Client: The target is the restriction endonuclease type IV Mrr domain-containing protein from Prevotella: MQIIFNSGWFEYEVAQMVSKWKYAKEIWLNTIYPYNNKYPKNEIDIIVNTGYKLIMIECKTQIYDNTDIDKFNTAVKNYGGLGSKALFITDAKMKPEAIEKCSDNHILSFSMKDFENRQSAQESLFQLLDKELFYINTK
The starting minibinder, our first template, is: SFYEEVKEELENLDERFKRVPRRIFLVSLHSNLRVLKERYVKGNKKLRKKIEKLRKKIEKVRKNGLNEEKVKEVADEFREVLEEILKVYEQ

A model of the two together, with the target as the first chain:
Amino acid sequence: MQIIFNSGWFEYEVAQMVSKWKYAKEIWLNTIYPYNNKYPKNEIDIIVNTGYKLIMIECKTQIYDNTDIDKFNTAVKNYGGLGSKALFITDAKMKPEAIEKCSDNHILSFSMKDFENRQSAQESLFQLLDKELFYINTK
Amino acid sequence: SFYEEVKEELENLDERFKRVPRRIFLVSLHSNLRVLKERYVKGNKKLRKKIEKLRKKIEKVRKNGLNEEKVKEVADEFREVLEEILKVYEQ
């Protein structure tokens, strides 16, 4: 049976990038094909098991309004809890209001458009992930 | 606060069990138990042992094909751990 990818190109690009990060032990894409109704639908674009904590990633090519952040926050609360960290990644410049909303909800935000090229974005992303791997936010 | 964070975990457990695919549910609980052991119950040897036994049970359930009855047992035991933590705090 072929698995049909329902992820966007940006989600795939982010997953490939994260797969090169040395602490990404397992990566799940939101690629579950609905032939079997026994399993709940995965609501998170990319989930990374580091062996230490779970990193949950939402990928957006554009940010139309802050409701995308609200939907992600709701899913993160249901999926992850104390042993997880949420990351919102976009290929658009983030408005200060969106950055603040992520911060207020303990969601890391990252924009590919803040960097000259994909290589520098990848390097910065890995630094961000390294810093957060051992940090547990209690708020 | 720590108490409120644990209480929130307990309140969310039923919805998490319903909404989250079994493999991800187990990995999430495994990670949560690590945090609970390391940050929230440092001085309680009995509870720390219970947590580590449950973490090992989760690893076994993941290896053995995600048996639904065993996943439910894990969820029930996780609830007990959270309730025991809250009880200790209320004293």
Everything here, structures and outcomes alike, is computed from a model's own rating of the interface; nothing is measured.
Take Arg19His/Asn32Tyr. What do the old residues do?

Consultant: Arg19, on helix 1, forms a salt bridge with the target's Glu43 and touches its Asn78. Asn32, on helix 2, hydrogen-bonds to the backbone of the target's Gly80, Leu82 and Gly83. The mutant is predicted to be very harmful, so the template stays. The model no longer settles on a placement, leaving no new contacts to read. Tyr is probably too bulky where a small polar Asn fitted, though His19 may share the blame.

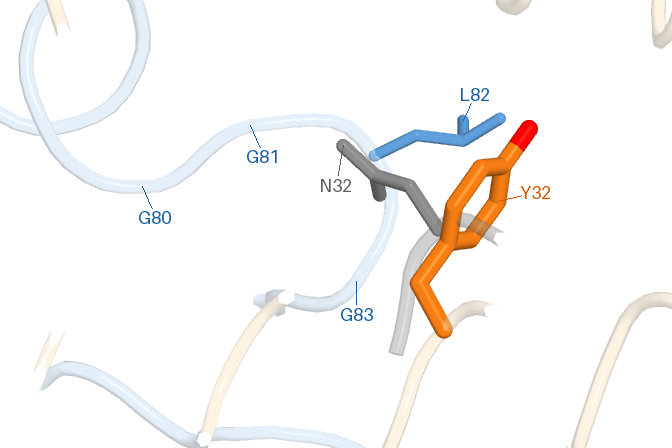
Close-up of Asn32Tyr near the target's Gly80, Gly81, Leu82 and Gly83, with the old side chain gray, the new one orange and the target blue. Throughout, dashed lines are the polar contacts of just the one model drawn; the text counts only contacts that most of the models share.

Client: What about Asn12Lys/Ser28Val on the same template?

Consultant: Asn12, on helix 1, only grazes the target's Lys77. Ser28, on helix 2, hydrogen-bonds to the backbone of the target's Tyr79 and Gly80. This mutant is expected to be a stronger binder and becomes the template. Lys12 now hydrogen-bonds to the backbone of the target's Lys77 and lies along Asn78, while Val28 trades its hydrogen bonds for contact with Leu54 and Gly80. A greasy Val plausibly suits the target's Leu54, but the two changes are not separated.

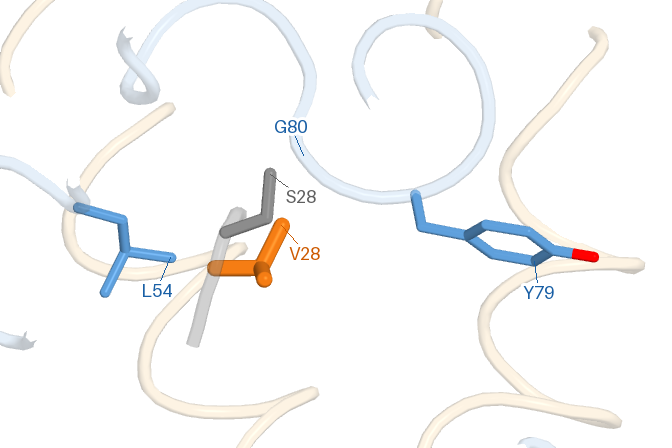
Close-up of Ser28Val, with the target's Leu54, Tyr79 and Gly80.

Client: With Lys12 and Val28 in place, consider Arg16Tyr/Asn32Phe.

Consultant: Arg16, on helix 1, hydrogen-bonds to the backbone of the target's Lys77 and Asn78 and rests against Tyr79. Asn32 touches the target's Gly81 and Leu82 and hydrogen-bonds to the backbone of Leu82 and Gly83. The predicted effect is strongly harmful, and the template is unchanged. No reliable placement emerges. Tyr offers fewer hydrogen-bonding groups than Arg, and Phe's side chain offers none, so lost polar contacts are a likely cause.

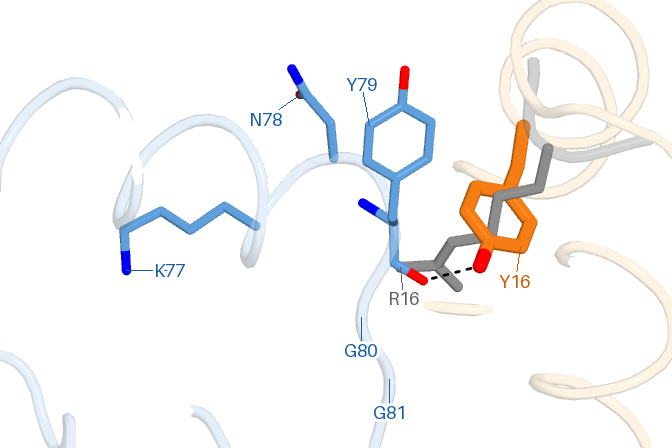
Close-up of Arg16Tyr, with the target's Lys77, Asn78, Tyr79, Gly80 and Gly81.

Client: And Glu9Gln/Pro21Leu?

Consultant: Glu9, on helix 1, sits against the target's Gly81 and Leu82. Pro21, in the loop between helices 1 and 2, has no lasting contact with the target in this template. The mutant is expected to be a much weaker binder, so the template stands. The model cannot place it with confidence. Gln removes Glu's negative charge, but the old contacts do not explain so large a drop, nor which change causes it.

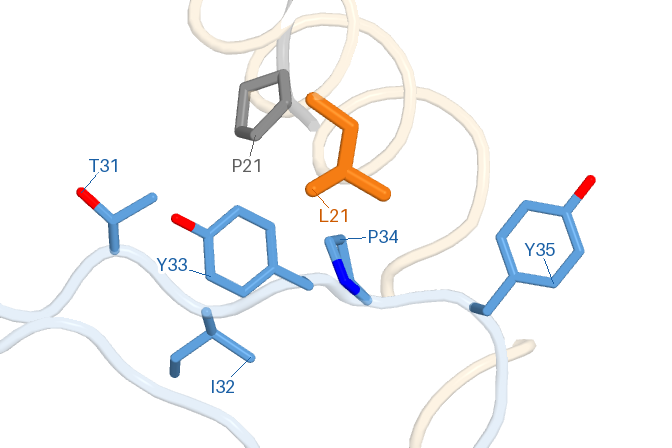
Close-up of Pro21Leu, laid onto the earlier design's pose, near the target's Thr31, Ile32, Tyr33, Pro34 and Tyr35.

Client: Next, Val27His/Arg62Lys.

Consultant: Val27, on helix 2, nestles among the target's Trp28, Asn49 and Leu54. Arg62, on helix 3, forms a salt bridge with the target's Glu26. Together the changes are predicted to be very harmful, and the template is kept. His27 retains only the contact with Trp28, and Lys62 has no stable contact at all, despite keeping its positive charge. The lost salt bridge may matter, as may a more polar side chain at 27; this mutant cannot say which.

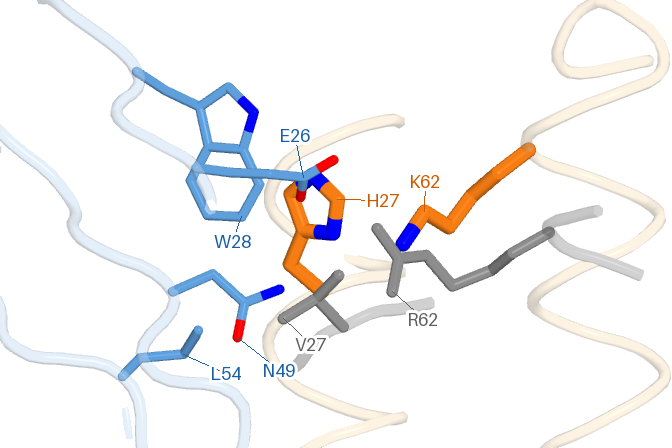
Close-up of Val27His and Arg62Lys, with the target's Glu26, Trp28, Asn49 and Leu54.

Client: How does Arg34Lys/Val35Tyr fare?

Consultant: These neighbours sit on helix 2. Arg34 lies against the target's Tyr52 and hydrogen-bonds to its backbone; Val35 touches the target's Leu82. The mutant is predicted to be severely harmful, leaving the template as it was. Its placement is too uncertain to interpret. Tyr is much larger than Val and may crowd the surface around the target's Leu82, but Lys34 could equally contribute.

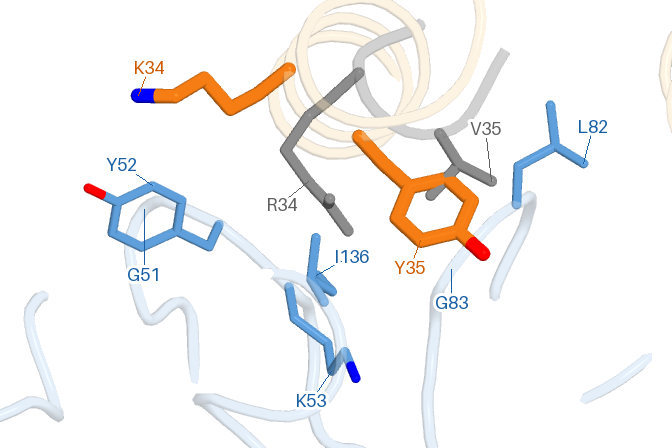
Close-up of Val35Tyr and Arg34Lys, with the target's Gly51, Tyr52, Lys53, Leu82, Gly83 and Ile136.

Client: Suppose Val35 becomes Ile instead, alongside a different change at 16: Arg16His/Val35Ile.

Consultant: Arg16 still holds the backbone of the target's Lys77 and Asn78 and leans on Tyr79, and Val35 still meets Leu82. This mutant, too, is expected to be a far weaker binder, and the template remains. Again the model finds no dependable arrangement. His is shorter than Arg, with fewer hydrogen-bonding groups, which may cost the hold on that backbone. Ile is a modest enlargement of Val, and its share is unknown.

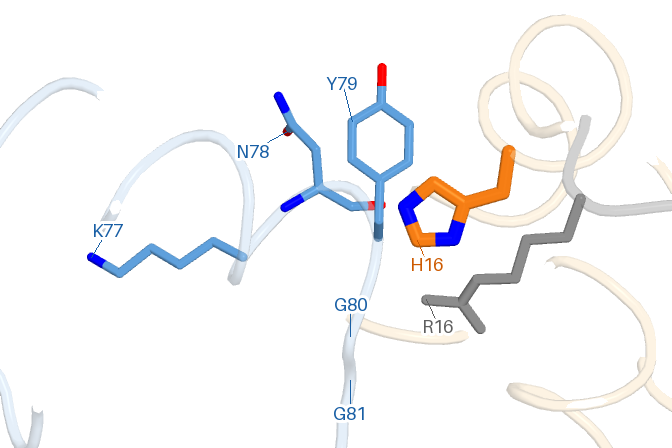
Close-up of Arg16His, with the target's Lys77, Asn78, Tyr79, Gly80 and Gly81.

Client: Then Ile24Tyr/Arg34Val, both on helix 2.

Consultant: Ile24 touches the target's Trp28 and Ile47, while Arg34 keeps its contact and backbone hydrogen bond with Tyr52. The prediction is a much weaker binder, so nothing is carried forward. Yet Tyr24 gains contacts: it reaches the target's Tyr33 and Met56 as well, with hydrogen bonds to Tyr33 and to the backbone of Tyr79. Val34 still touches Tyr52, but its side chain cannot hydrogen-bond. That loss is one plausible reason; more contacts at 24 evidently do not rescue the mutant.

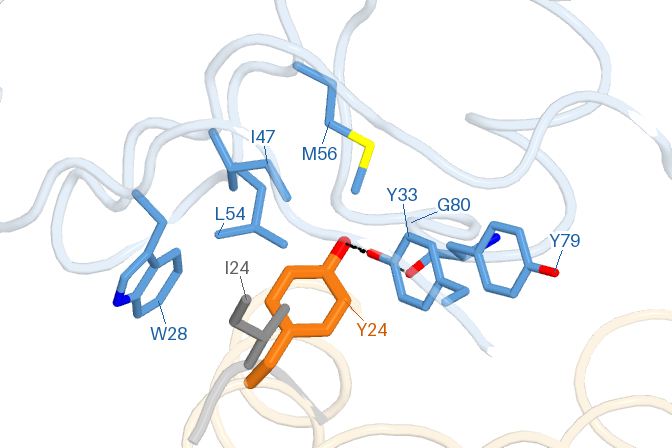
Close-up of Ile24Tyr, with the target's Trp28, Tyr33, Ile47, Leu54, Met56, Tyr79 and Gly80.

Client: Now Glu15Phe/Ser31Thr.

Consultant: Glu15, on helix 1, makes no lasting contact with the target. Ser31, on helix 2, touches the target's Gly83 and hydrogen-bonds to its backbone. The pair is predicted to be helpful, and the mutant replaces the template. Phe15 now lies against the target's Asn78 and Tyr79, and Thr31 turns to Lys53 and Leu54, giving up the Gly83 hydrogen bond. A large aromatic ring where Glu touched nothing is a likely gain, though the credit cannot be divided.

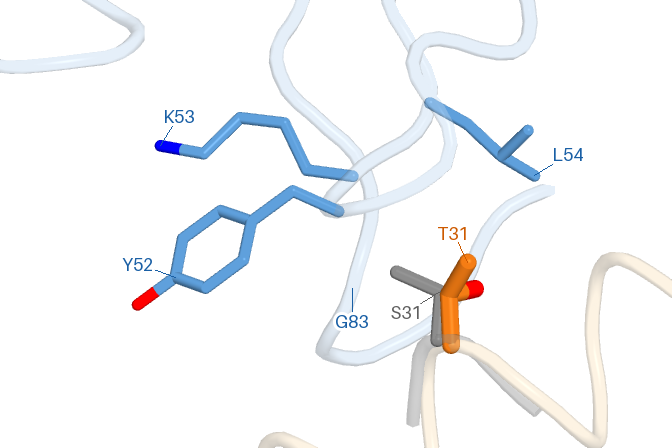
Close-up of Ser31Thr, with the target's Tyr52, Lys53, Leu54 and Gly83.

Client: With Phe15 and Thr31 added, what of Phe2Met/Arg39Glu?

Consultant: Neither Phe2, on helix 1, nor Arg39, on helix 2, has a stable contact with the target in this template. The mutant is predicted to be harmless, about level with the template, which is retained. Met2 and Glu39 make no lasting contacts either. Even reversing the charge at 39 changes little, presumably because nothing on the target is close enough to respond.

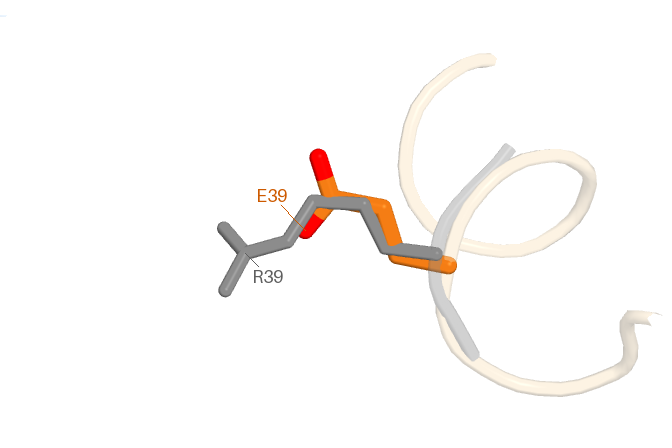
Close-up of Arg39Glu, where no target residue is close enough to be drawn.

Client: Lys12Gln/Ile24Val?

Consultant: Lys12 touches and hydrogen-bonds to the target's Asn78. Ile24 meets the target's Trp28, Thr31 and Ile47. These changes are expected to make little difference, so the template stays. Gln12 merely brushes Asn78, and the smaller Val24 keeps only Trp28. Val is still hydrophobic, which may be enough beside the target's Trp28, and Lys12 does not look essential.

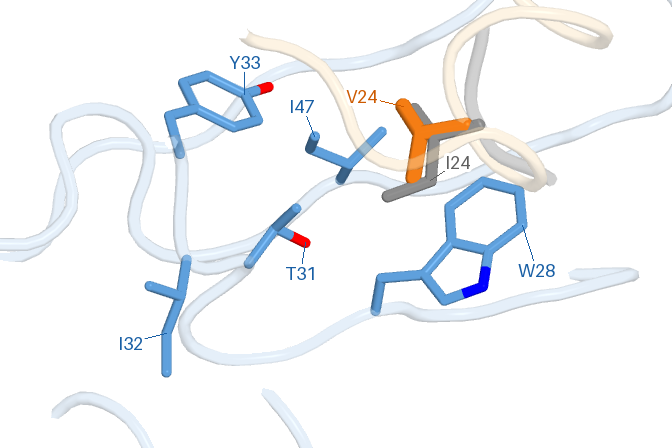
Close-up of Ile24Val, with the target's Trp28, Thr31, Ile32, Tyr33 and Ile47.

Client: Arg16Lys keeps the positive charge. Combine it with Tyr40Trp.

Consultant: Arg16 has the same backbone hydrogen bonds to the target's Lys77 and Asn78, plus contact with Tyr79; Tyr40, on helix 2, touches Leu82. The mutant is predicted to be harmful, and the template holds. Lys16 still lies along the target's Asn78, Tyr79 and Gly80 but loses the hydrogen bonds, and Trp40 drops its contact with Leu82. Charge alone seems not to replace Arg's richer hydrogen bonding, if position 16 is the cause.

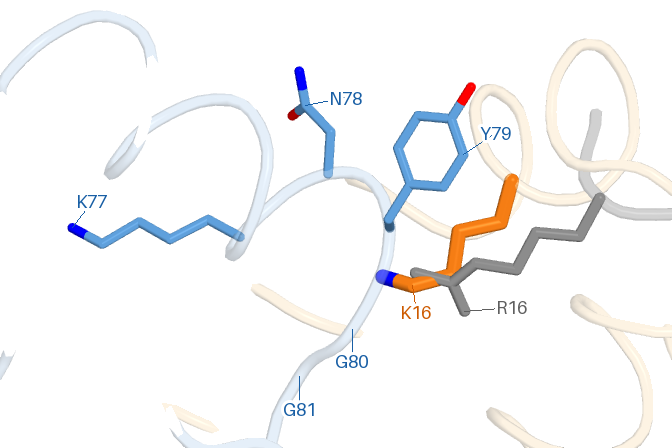
Close-up of Arg16Lys, with the target's Lys77, Asn78, Tyr79, Gly80 and Gly81.

Client: And a greasy residue there, in Arg16Ile/Tyr40Phe?

Consultant: The old residues do just what they did a moment ago: Arg16 grips the target's 77–78 backbone and touches Tyr79, and Tyr40 touches Leu82. Again a weaker binder is expected, and the template does not change. Ile16 has only a faint contact with the target's Asn78, and Phe40 has none that lasts. Ile's side chain cannot hydrogen-bond, a probable cost, although the change at 40 is mixed in.

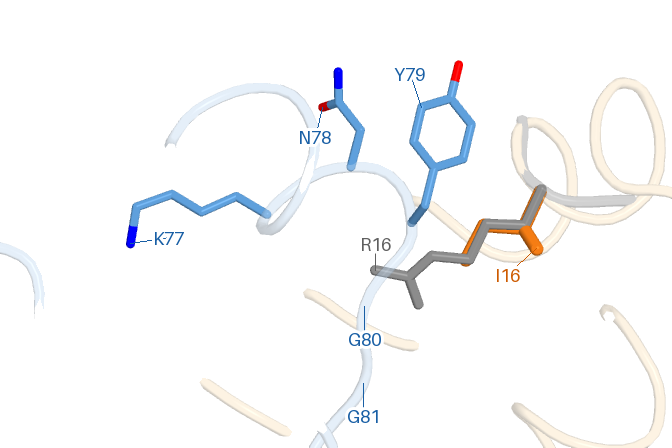
Close-up of Arg16Ile from the mutant with Tyr40Phe, showing the target's Lys77, Asn78, Tyr79, Gly80 and Gly81.

Client: Asn32Pro/Arg62Ala?

Consultant: Asn32 touches the target's Gly81 and Leu82 and hydrogen-bonds to the backbone of Leu82 and Gly83. Arg62 keeps its salt bridge with the target's Glu26. The mutant is predicted to be highly harmful, and the template survives. The binder shifts on the target; Pro32 touches only Leu82, and Ala62 touches nothing consistently. Both replacements remove polar side chains, so lost hydrogen bonds and a lost salt bridge are both candidate causes.

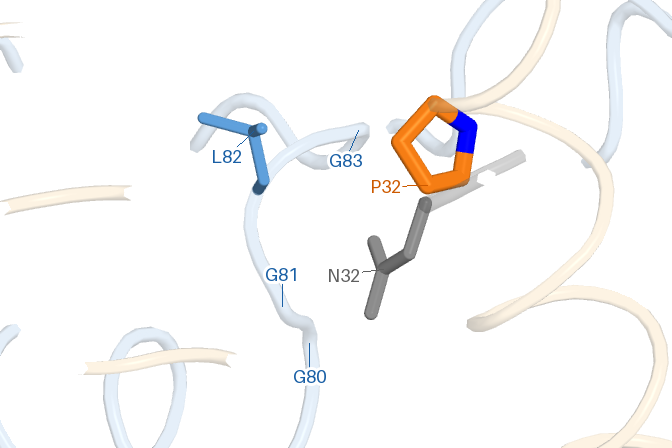
Close-up of Asn32Pro, with the target's Gly80, Gly81, Leu82 and Gly83.

Client: Arg16Ile again, now with Val35Ala.

Consultant: Arg16 provides the familiar backbone hydrogen bonds and the contact with the target's Tyr79; Val35 lies against Leu82. This combination is expected to bind far more weakly, so the template stays put. Ile16 again scarcely meets the target's Asn78, while Ala35 still reaches Leu82. Ala is smaller than Val and may fill that spot less well, adding to the loss at 16, but the two effects are not isolated.

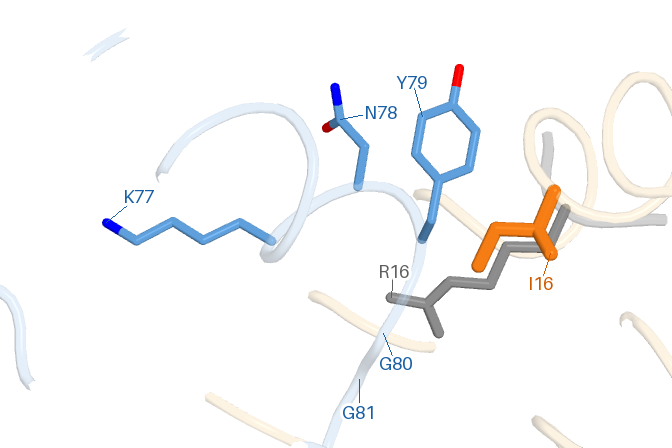
Close-up of Arg16Ile from the mutant with Val35Ala, showing the target's Lys77, Asn78, Tyr79, Gly80 and Gly81.

Client: Ile24Met/Val35Thr?

Consultant: Ile24 touches the target's Trp28, Thr31 and Ile47, and Val35 touches Leu82. A large loss is predicted, and the template is not replaced. Met24 holds Trp28 and Ile47 and adds Ile32; Thr35 still meets Leu82. These direct contacts do not explain the drop. Thr's polarity beside the target's Leu82 may be unfavourable, and nearby Arg34 also loses its hydrogen bond to the Tyr52 backbone.

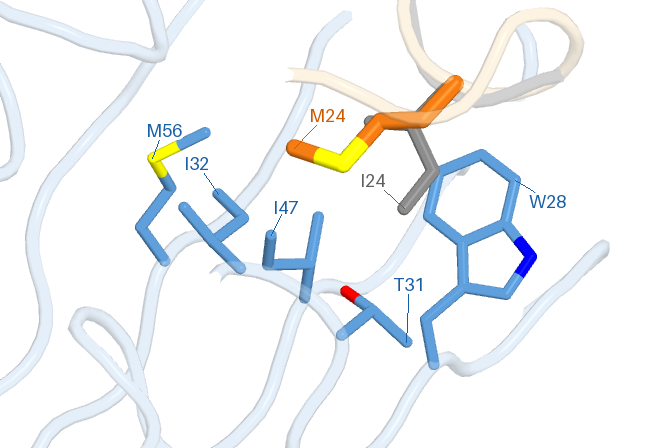
Close-up of Ile24Met, with the target's Trp28, Thr31, Ile32, Ile47 and Met56.

Client: Arg34Gln/Val35Leu?

Consultant: Arg34 lies against the target's Tyr52 and hydrogen-bonds to both its side chain and its backbone. Val35 meets Leu82. The mutant is predicted to be very harmful, so the template is kept. Gln34 has only slight contact with Tyr52, whereas Leu35 holds Leu82 and adds Gly83. Gln is shorter than Arg and uncharged, which probably weakens the hold on Tyr52; Leu35's part is unclear.

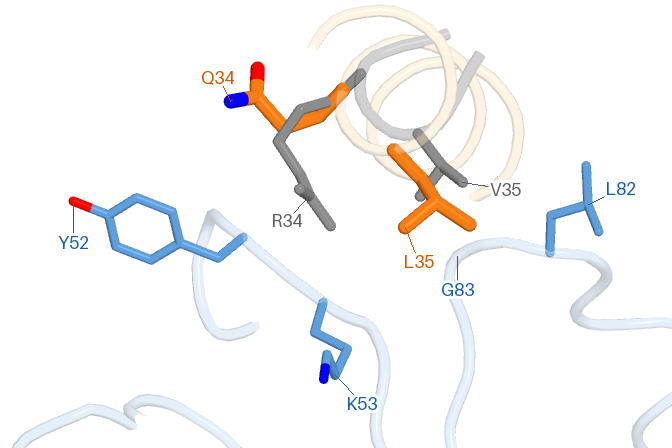
Close-up of Val35Leu and Arg34Gln, with the target's Tyr52, Lys53, Leu82 and Gly83.

Client: Pro21Ser/Val28Thr?

Consultant: Pro21 now touches the target's Thr31, and Val28 touches Leu54. The forecast is a much weaker binder, and the template remains in place. No trustworthy placement is found. Thr is about Val's size but polar, perhaps a poorer match for the target's Leu54. Ser21 may also contribute.

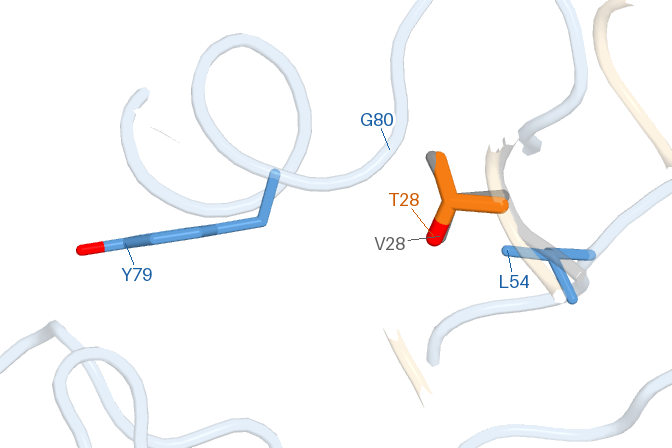
Close-up of Val28Thr, with the target's Leu54, Tyr79 and Gly80.

Client: Val27Ala/Tyr40Lys?

Consultant: Val27 touches the target's Trp28, Asn49 and Leu54, and Tyr40 touches Leu82. The mutant is predicted to be harmless, roughly equal to the template, which is not replaced. Ala27 keeps only Trp28, and Lys40 makes no stable contact. Asn32 also loses its listed hydrogen bonds, so the contacts do not explain why the prediction holds up. A small hydrophobic residue at 27 appears sufficient.

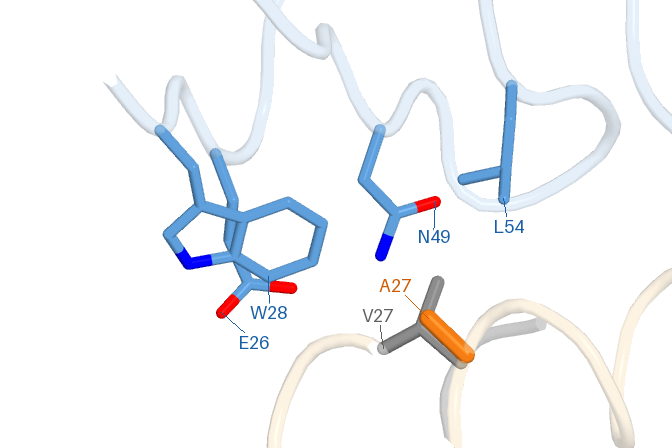
Close-up of Val27Ala, with the target's Glu26, Trp28, Asn49 and Leu54.

Client: Which design ends up as the overall best?

Consultant: The template carrying Asn12Lys, Glu15Phe, Ser28Val and Ser31Thr, predicted to be a much stronger binder than the starting design: SFYEEVKEELEKLDFRFKRVPRRIFLVVLHTNLRVLKERYVKGNKKLRKKIEKLRKKIEKVRKNGLNEEKVKEVADEFREVLEEILKVYEQ

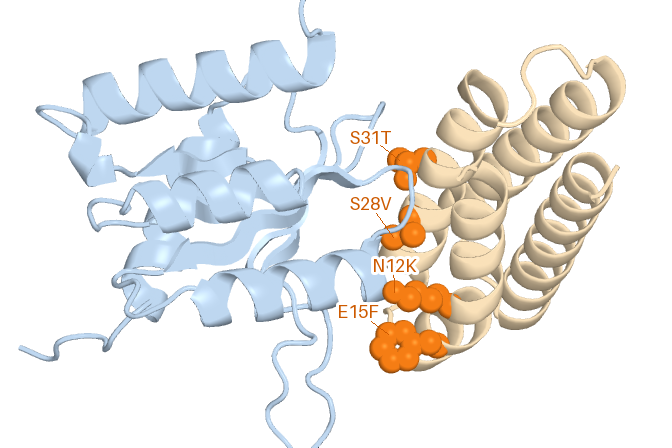
The whole final complex, target pale blue and binder pale orange, with the side chains that differ from the start as orange spheres.

Client: So what does this target want from a binder?

Consultant: The predictions favor Arg at 16, reaching the backbone of the target's Lys77 and Asn78: Tyr, His, Lys and Ile all appear in weaker mutants. They favor a small polar Asn at 32 beside the target's Gly81 to Gly83; Tyr, Phe and Pro all accompany large losses. Arg34 at the target's Tyr52 and Val35 at Leu82 also look worth keeping, though no mutant tests either alone. The same doubt covers Glu9, Arg19, Pro21 and Arg62, whose changes appear only in poor pairs.

Around the target's Trp28 and Leu54, modest hydrophobic side chains are favored. Val is tolerated at 24 and Ala at 27, while Val28 arrives with a gain and Thr28 with a loss. Phe15 beside the target's Asn78 and Tyr79, and Thr31 near Leu54, come as a helpful pair. Lys12 arrives with a gain too, but Gln there does little harm.

Positions 2, 39 and probably 40 are freer. Avoid bulky or hydrophobic replacements at 32, avoid trading away Arg16, and do not judge a change by its number of contacts: Tyr24 gains several in a mutant predicted to be much weaker.